# Worked problems on a minibinder for a DUF1831 domain-containing protein

The binder covers a polar, mixed-charge face of its target, a DUF1831 domain-containing protein from Lactobacillaceae. Structures and outcomes alike in this document are model predictions, not laboratory measurements.

Target sequence: MAHLTDQVTGDEQKYTLSPNIKKYSLKDVGFVETNNGNFLFDRPIGDSPYDAKFKLKISIAKDLDKLKMSVTDMTGMTDINISKLKDTDAMIELYQYILDDFIKREILVKN

Strands supply much of the surface: T34, N38, L40, D42, K57, S59, I60, K68 and S70. Loops add H3, N35, N36, A61, K66 and the stretch G76 to D79. Lysines sit near acids, asparagines line one edge, and L40, I60 and M77 offer greasy spots.

The binder is an 89-residue minibinder.

Starting binder sequence: DLERYLEEFKDVLGSDISPEEKIRRLRELARRLRREFGLSEDELEALRELKQAVVKAVYEVAKKRYKDKEHADDLIFDFKIAWDEVFED

Backbone model:
């Protein structure tokens, strides 16, 4: 079953896999293919490149029909509600910039 | 009793069974959970917290047993999909 749409906890904006999505685009922006053939994006984000306190994690199924996305602590283990964070405006801007780039590259669309 | 469910999820994750069998058993637990819980705002919040606790348990088990982030990320992805299929349909 397809699960094309997801959102980060604390973000009201939903994102859907683009119907034009291509595997080469995922690799170009830094997704890594797993042994199961899924694509994982795992990037530190924070208020500066030297003070990243969170991770943006995005998973896409090998058949390009399932999407999961989350912001976590630096361990990658704890999902974070970004609406409850304080003093993270620059991190939120980076998060949005990354997703906007994925939209420009036809990986995601806003839902 | 969400604490009992969390322990059942952890027991499946710690079992010496294949990742595919883990997902099948986790899905069955989620189906049982869906049948037993209403959809009040408090219950939905508690279910989100339980989902998060299970995700954290997957990473802890995978890091200790396999030292292989890739397997943890794959299992987490499959679990999150299975959970959403149970609760969103």
């Amino acid at each position: 079953m397809a699960h094309l749409t997801d959102q980060v906890t604390g973000d009201e904006q939903k994102y859907t896999l683009s119907p034009n999505i291509k595997k080469y685009s995922l690799k170009d922006v830094g997704f890594v293919e797993t042994n199961n053939g899924n694509f994982l994006f795992d990037r530190p984000i924070g208020d500066s490149p030297y003070d990243a306190k969170f991770k943006l994690k995005i998973s896409i199924a090998k058949d390009l029909d399932k999407l999961k996305m989350s912001v976590t602590d630096m361990t990658g283990m704890t999902d974070i509600n970004i609406s409850k964070l304080k003093d993270t405006d620059a991190m939120i801007e980076l998060y949005q910039y990354i997703l906007d780039d994925f939209i420009k590259r036809e990986i995601l669309v806003k839902n | 009793d969400l604490e009992r469910y969390l322990e059942e999820f952890k027991d499946v994750l710690g079992s010496d069974i294949s990742p595919e069998e883990k997902i099948r058993r986790l899905r069955e637990l989620a189906r049982r959970l869906r049948r037993e819980f209403g959809l009040s705002e408090d219950e939905l919040e508690a279910l989100r917290e339980l989902k998060q606790a299970v995700v954290k348990a997957v990473y802890e088990v995978a890091k200790k047993r396999y030292k292989d982030k890739e397997h943890a990320d794959d299992l987490i992805f499959d679990f999150k999909i299975a959970w959403d299929e149970v609760f969103e349909d």

Its helix 3 faces the G76–D79 loop through Q52 and Y59. Helix 4 runs across the strands through D73, D74, F77, K80, I81 and D84. Each candidate below is compared with the parent sequence, meaning the best design so far.

## E70I/K80E/D84E

Q: Three binder residues change. In the loop before helix 4, E70 hydrogen-bonds to the backbone of target N35. On helix 4, K80 lies against K68 and forms a salt bridge with D79, while D84 pairs with K68. Which is predicted to bind more tightly, the E70I/K80E/D84E candidate or the parent sequence?

A: The parent sequence does, by prediction, so it stays. I70 rests on T34 without the hydrogen bond, and E80 only grazes K68. E84 keeps the K68 salt bridge and adds a hydrogen bond to H3. A likely contributor is the charge reversal at 80, since glutamate cannot pair with the acid D79, but the three swaps are not separated.

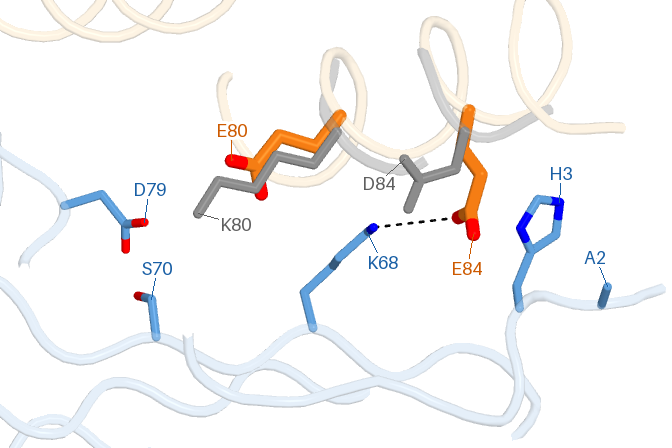
Close-up of D84E and K80E near target residues H3, K68 and D79, with the old side chains gray, the new ones orange and the target's residues blue. Here and below, any dashes link polar atoms that lie close in one sampled model; the discussion ignores those that don't recur across predictions.

## E60T/K69P/D74L

Q: E60, on helix 3, makes only slight contact with M77. K69, in the loop, forms a salt bridge with D42 but sits near the like-charged K57. D74, on helix 4, hydrogen-bonds to T34 and N38 and lies against T34 and N36. Does E60T/K69P/D74L show enhanced predicted affinity over the parent sequence?

A: No, it is predicted to be greatly diminished, and the parent sequence stays. T60 and P69 have no steady target contact. L74 still covers T34, N36 and N38, but without hydrogen bonds. The probable cost is polarity: leucine's side chain cannot hydrogen-bond to this polar patch, and proline cannot replace lysine's charge.

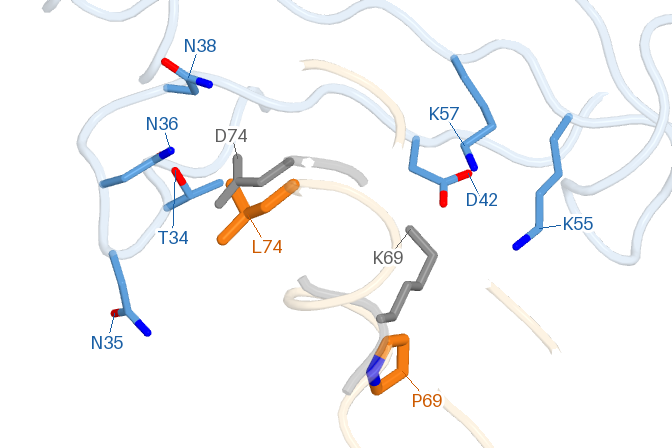
Close-up of D74L and K69P near target residues T34, N36, N38 and D42.

## E70M/D73N

Q: E70 again holds the backbone of N35. D73, at the start of helix 4, touches L40 and forms a salt bridge with K57, with the like-charged D42 close by. Does E70M/D73N favour or disfavour predicted binding?

A: It does neither; the two designs are predicted to be about equal, and the parent sequence is not replaced. M70 settles on V32 and T34. N73 keeps L40 and trades the salt bridge for a hydrogen bond to K57, while the binder's H71 now touches N35. Asparagine is polar enough to keep a link to K57, which may be why little is lost.

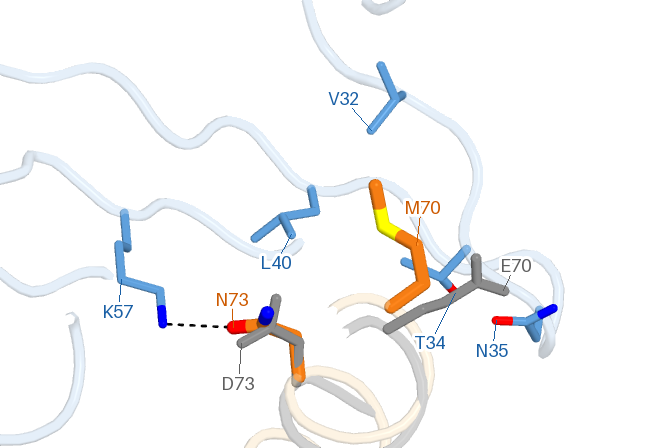
Close-up of E70M and D73N near target residues V32, T34, N35, L40 and K57.

## E43P/E70S/E85D

Q: E43, on helix 3, has no steady target contact. E70 hydrogen-bonds to the backbone of N35, and E85, near the end of helix 4, lies against H3. How does E43P/E70S/E85D rate as a modification to predicted binding?

A: Harmful, most likely, and the parent sequence stays. Yet S70 keeps the hydrogen bond to the backbone of N35 and adds contact with T34. D85 hydrogen-bonds to H3 in place of the old packing, and P43 still touches nothing on the target. These contacts do not explain the drop.

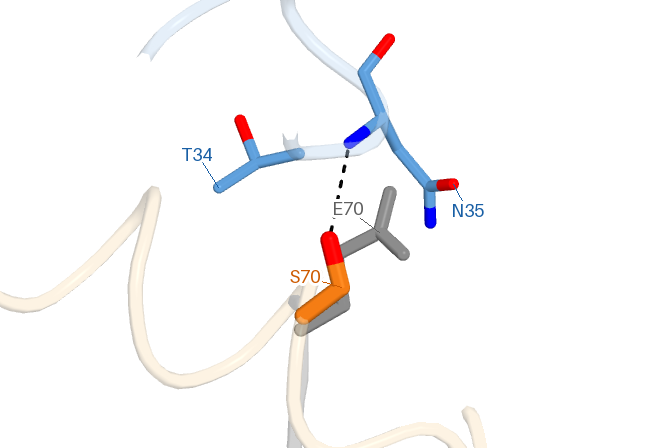
Close-up of E70S near target residues T34 and N35.

## E85D/D89Q

Q: E85 lies against H3, and D89, at the binder's C-terminal end, rests on M1. Which is predicted to bind more tightly, the E85D/D89Q candidate or the parent sequence?

A: The candidate, by prediction, and it becomes the new parent sequence. D85 still lies against H3 and now also hydrogen-bonds to it, while Q89 loses steady contact with the target. The added polar contact at H3 may outweigh the lost touch on M1, though the two swaps come as a pair.

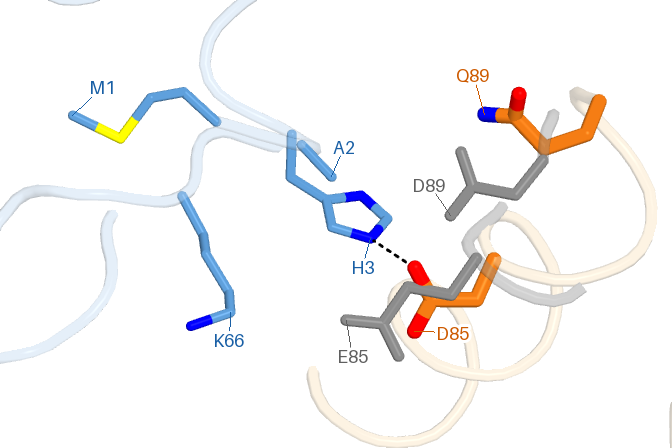
Close-up of E85D and D89Q near target residues M1, H3 and K66.

## Y59S/K80D

Q: Y59, on helix 3, hydrogen-bonds to K57 and covers G76 and M77. K80 lies against K68. Does Y59S/K80D show enhanced predicted affinity over the parent sequence?

A: No, the prediction is a large loss, and the parent sequence stays. The whole binder shifts. S59 finds no steady contact, and D80 lands on T34 and N36 with hydrogen bonds to T34, N36 and N38. Q52 loses the backbone of M77, and D73 loses its salt bridge with K57. Serine is probably too small to fill tyrosine's place, although K80D changes at the same time.

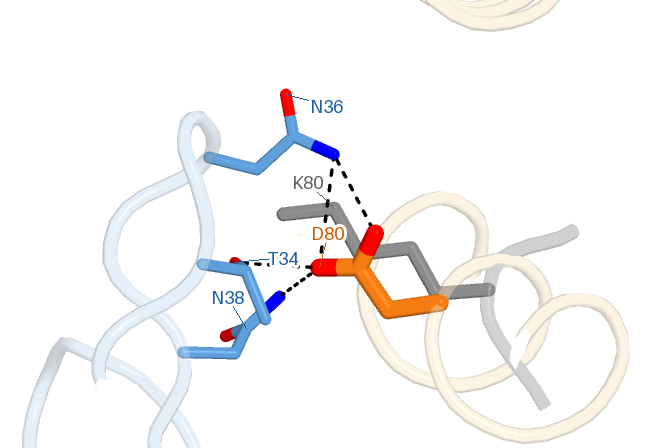
Close-up of K80D near target residues T34, N36 and N38, with the old binder laid onto the new pose.

## K67G/K69Y/D73E

Q: K67, in the loop, has no steady target contact. K69 pairs with D42 but sits close to K57. D73 touches L40 and pairs with K57, near the like-charged D42. Does K67G/K69Y/D73E favour or disfavour predicted binding?

A: It is predicted to favour binding, and the candidate becomes the parent sequence. Y69 rests on M77, G67 touches nothing, and E73 keeps both L40 and K57 without crowding D42. Elsewhere, Y59 gains a hydrogen bond to the backbone of G76, and H71 reaches N35, while F77 loses I60. A plausible reason is that K69Y removes a positive charge near K57 and offers an aromatic ring to M77, but no single swap is isolated.

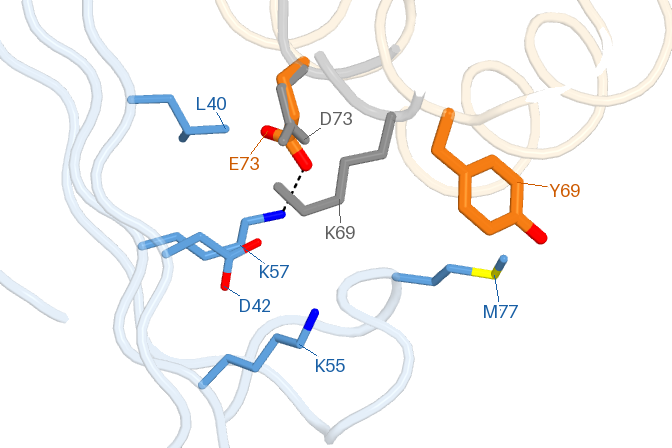
Close-up of D73E and K69Y near target residues L40, D42, K57 and M77.

## Y59K/D85N

Q: Y59 now hydrogen-bonds to K57 and to the backbone of G76, and covers G76 and M77. D85 hydrogen-bonds to H3. How does Y59K/D85N rate as a modification to predicted binding?

A: Very harmful, most likely; the parent sequence stays. N85 still hydrogen-bonds to H3 and also lies against it. K59 keeps the G76 backbone and M77 and gains a salt bridge with D79, but loses K57. The pose shifts, and K80 loses its own bridge to D79. Lysine brings charge but no aromatic ring, which may be part of the cost.

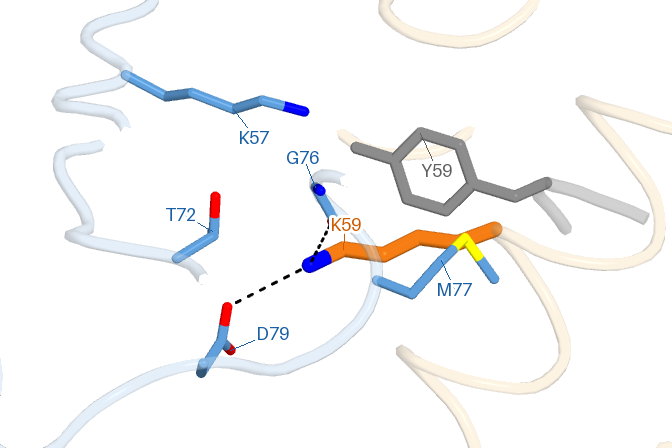
Close-up of Y59K near target residues K57, G76, M77 and D79.

## Y69W/D84N

Q: Y69 rests on M77, and D84 forms a salt bridge with K68. Which is predicted to bind more tightly, the Y69W/D84N candidate or the parent sequence?

A: The parent sequence, by a wide predicted margin, so it stays. W69 has no steady contact, and N84 only brushes K68. H71 no longer lies against N35, and D74 loses a hydrogen bond to that residue's backbone. Asparagine is neutral and cannot form a salt bridge with K68, a likely part of the loss alongside the change at 69.

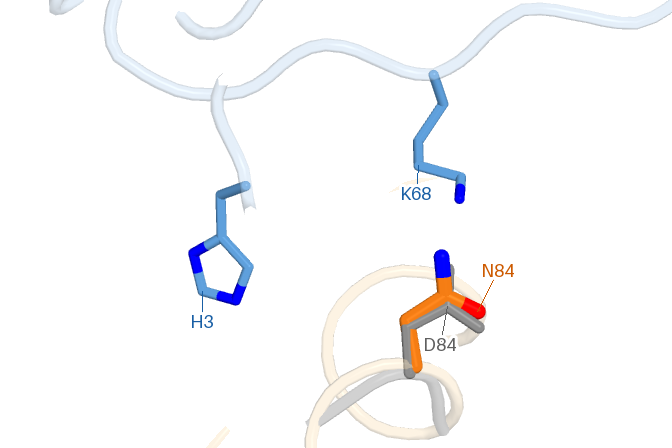
Close-up of D84N near target residues H3 and K68.

## I23V/E70G/E73D

Q: I23, on helix 2, has no steady target contact. E70 now touches N35 only lightly, and E73 lies against L40 and pairs with K57. Does I23V/E70G/E73D show enhanced predicted affinity over the parent sequence?

A: Yes, enhanced, by prediction, and the candidate becomes the parent sequence. G70 hydrogen-bonds to N35 through its own backbone. D73 keeps L40 and K57 but again sits near D42. V23 remains out of contact, and Q52 gains a hydrogen bond to the backbone of D79. Having no side chain, glycine may let the loop's backbone come close to N35; the shares of the three swaps remain unknown.

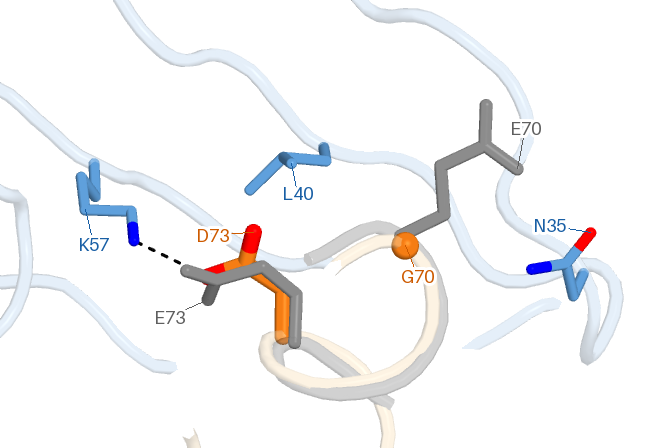
Close-up of E73D and E70G near target residues N35, L40 and K57.

## D73F/D74Q

Q: D73 touches L40 and pairs with K57, with D42 nearby. D74 hydrogen-bonds to T34, N38 and the backbone of N36. Does D73F/D74Q favour or disfavour predicted binding?

A: It is predicted to disfavour binding strongly, and the parent sequence stays. The model does not settle on a trustworthy placement, so new contacts cannot be read. Phenylalanine's side chain can neither pair with nor hydrogen-bond to K57, a possible reason, but D74Q changes alongside it.

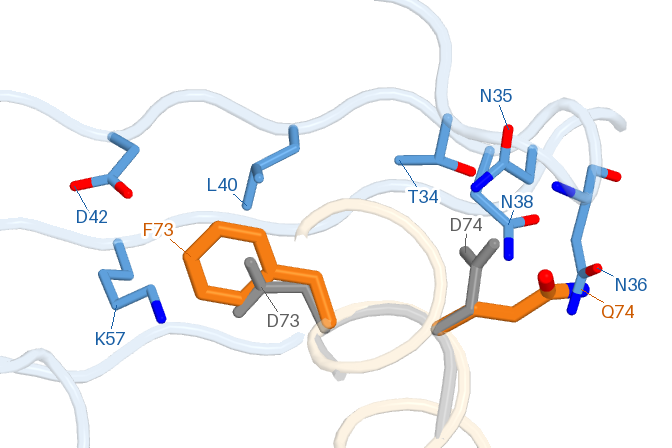
Close-up of D73F and D74Q near target residues T34, N36, N38, L40 and K57, with the variant laid onto the earlier design's pose.

## E49D/H71I/D73E

Q: E49, on helix 3, has no steady target contact. H71, at the start of helix 4, hydrogen-bonds to N35 and lies against it. D73 touches L40 and pairs with K57. How does E49D/H71I/D73E rate as a modification to predicted binding?

A: Very harmful, most likely; the parent sequence stays. E73 keeps its predecessor's contacts and D49 still has none, but I71 merely grazes N35. F77 gains I60, while K80 loses its salt bridge with D79. Isoleucine's nonpolar side chain cannot hydrogen-bond to N35, which may explain part of the fall.

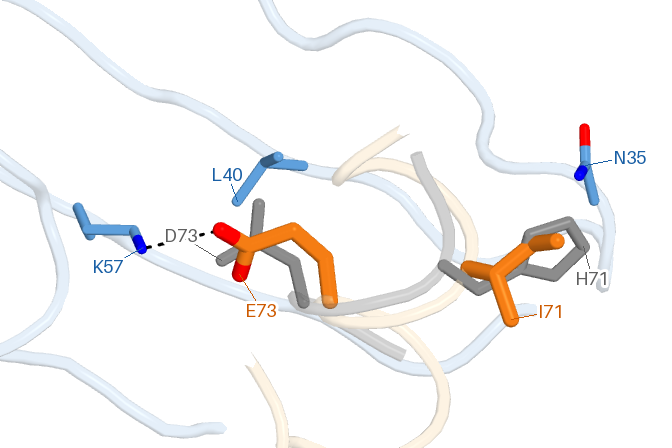
Close-up of D73E and H71I near target residues N35, L40 and K57.

## V55I/Q89N

Q: V55, on helix 3, makes slight contact with M77, and Q89 has no steady target contact. Which is predicted to bind more tightly, the V55I/Q89N candidate or the parent sequence?

A: Neither; they are predicted to be about equal, and the parent sequence is not replaced. I55 lightly touches M77 and D79, and N89 grazes M1. Both swaps keep similar chemistry at lightly used positions, so a small effect is unsurprising.

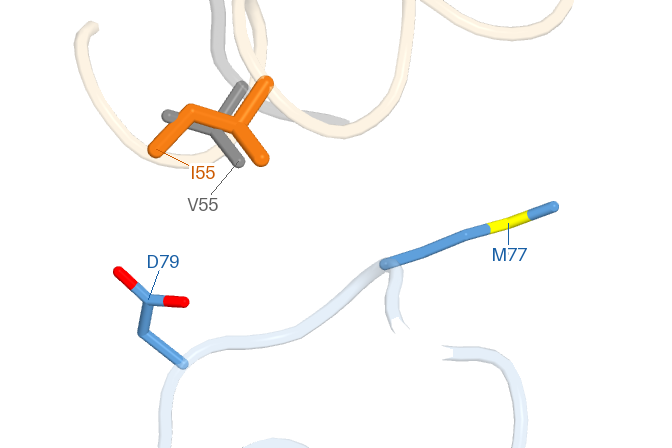
Close-up of V55I near target residues M77 and D79.

## K56A/K80E/D85E

Q: K56, on helix 3, lightly touches M77 and T78. K80 lies against K68 and pairs with D79, and D85 hydrogen-bonds to H3 and lies against it. Does K56A/K80E/D85E show enhanced predicted affinity over the parent sequence?

A: No, greatly diminished, by prediction, and the parent sequence stays. A56 grazes only M77, E80 barely meets K68, and E85 keeps H3 without the hydrogen bond. D84 now lies against K68, but Y59 loses K57 and its packing on G76. Placing a negative charge at 80, where a positive one paired with D79, is a likely contributor among the three swaps.

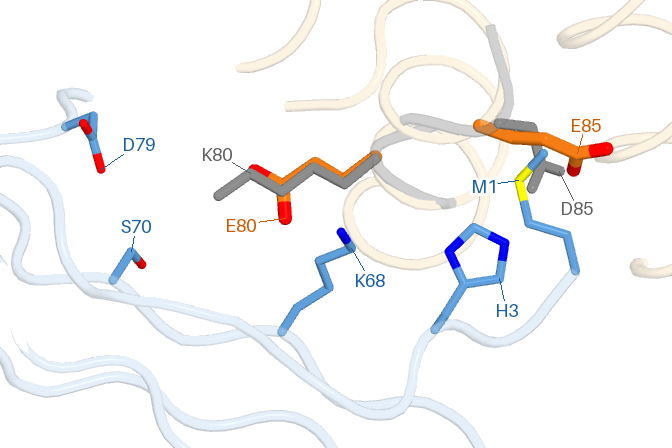
Close-up of K80E and D85E near target residues H3, K68 and D79.

## P19Q/K56Y/Q89Y

Q: P19, on helix 2, lies against N36. K56 lightly touches M77 and T78, and Q89 has no steady target contact. Does P19Q/K56Y/Q89Y favour or disfavour predicted binding?

A: It is predicted to disfavour binding, and the parent sequence stays. Y56 rests on M77 and Y89 on M1, while Q19 only skims N36 and N38. Two positions gain contact, yet the prediction worsens, and the contacts do not clearly say why.

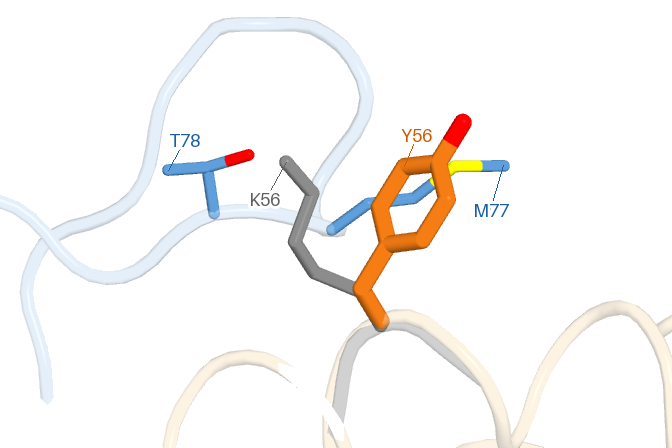
Close-up of K56Y near target residues M77 and T78.

## Y59V/D78G/I81A

Q: Y59 hydrogen-bonds to K57 and the backbone of G76, and covers G76 and M77. On helix 4, D78 lightly touches N36, and I81 lies against H3, K66 and K68. How does Y59V/D78G/I81A rate as a modification to predicted binding?

A: Very harmful, most likely, and the parent sequence stays. The predicted placement is too uncertain for new contacts to be read. All three swaps shrink the side chain, so lost coverage is a reasonable suspicion, but they cannot be told apart.

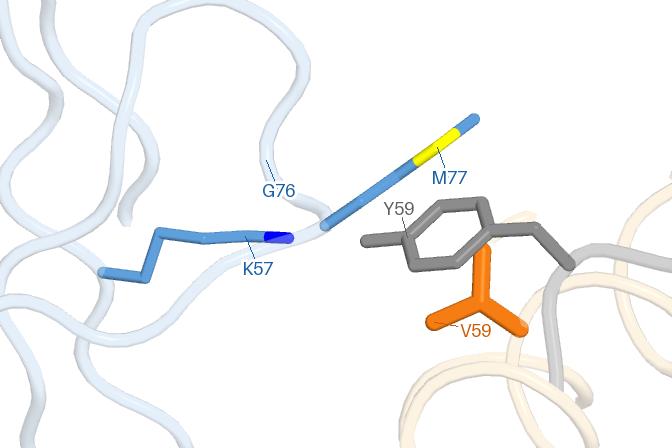
Close-up of Y59V near target residues K57, G76 and M77, with the variant laid onto the earlier design's pose.

## The final design

The I23V/E70G/E73D candidate ends as the overall best, and is predicted to bind far better than the starting design. It differs from the start by I23V, K67G, K69Y, E70G, E85D and D89Q; position 73 is aspartate again.

Final binder sequence: DLERYLEEFKDVLGSDISPEEKVRRLRELARRLRREFGLSEDELEALRELKQAVVKAVYEVAKKRYGDYGHADDLIFDFKIAWDDVFEQ

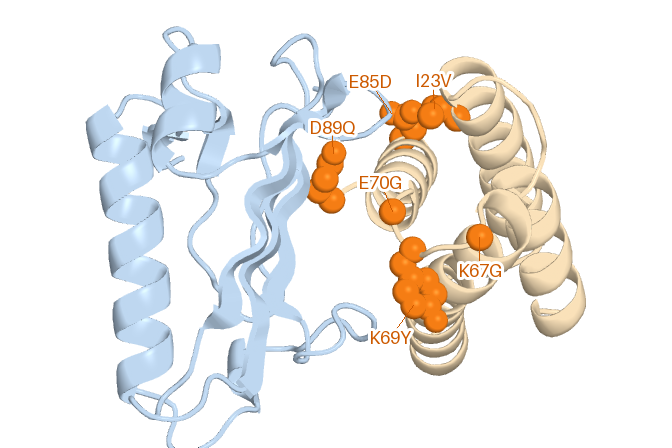
The whole final complex, with the target pale blue, the binder pale orange and the side chains that differ from the start shown as orange spheres.

## What this target wants from a binder

The predictions favor a large aromatic at 59, where tyrosine reaches K57, G76 and M77. Serine, lysine and valine there all fall in candidates predicted to be far worse, though always with companion swaps.

Helix 4 needs charges matched to their neighbours. Lysine at 80 suits D79, and every acidic replacement appears in a losing combination. Aspartate at 84 suits K68: glutamate keeps that salt bridge and neutral asparagine does not, yet both sit in losing candidates. At 74, aspartate serves the polar T34–N38 patch, and neither leucine nor glutamine appears in a successful swap. Position 73 is more forgiving: aspartate, glutamate and asparagine all keep a link to K57, and their outcomes vary with their companions. Phenylalanine there is a poor bet.

Near N35, the predictions favor glycine at 70 and a hydrogen-bonding histidine at 71. At 69, tyrosine arrives in a winning combination, while proline and tryptophan come in losing ones; its contact with M77 is not among the final design's main contacts, so its role is uncertain. Aspartate at 85 looks suited to H3, though it also appears in one losing candidate.

Avoid reversing charge beside D79, putting purely greasy side chains where N35 or the T34–N38 patch needs polar partners, and trimming the large side chains at 59 and 81. More contact alone is no guarantee, as the added tyrosines at 56 and 89 show. Most swaps travel in groups, so these are leanings to test one at a time, not settled rules.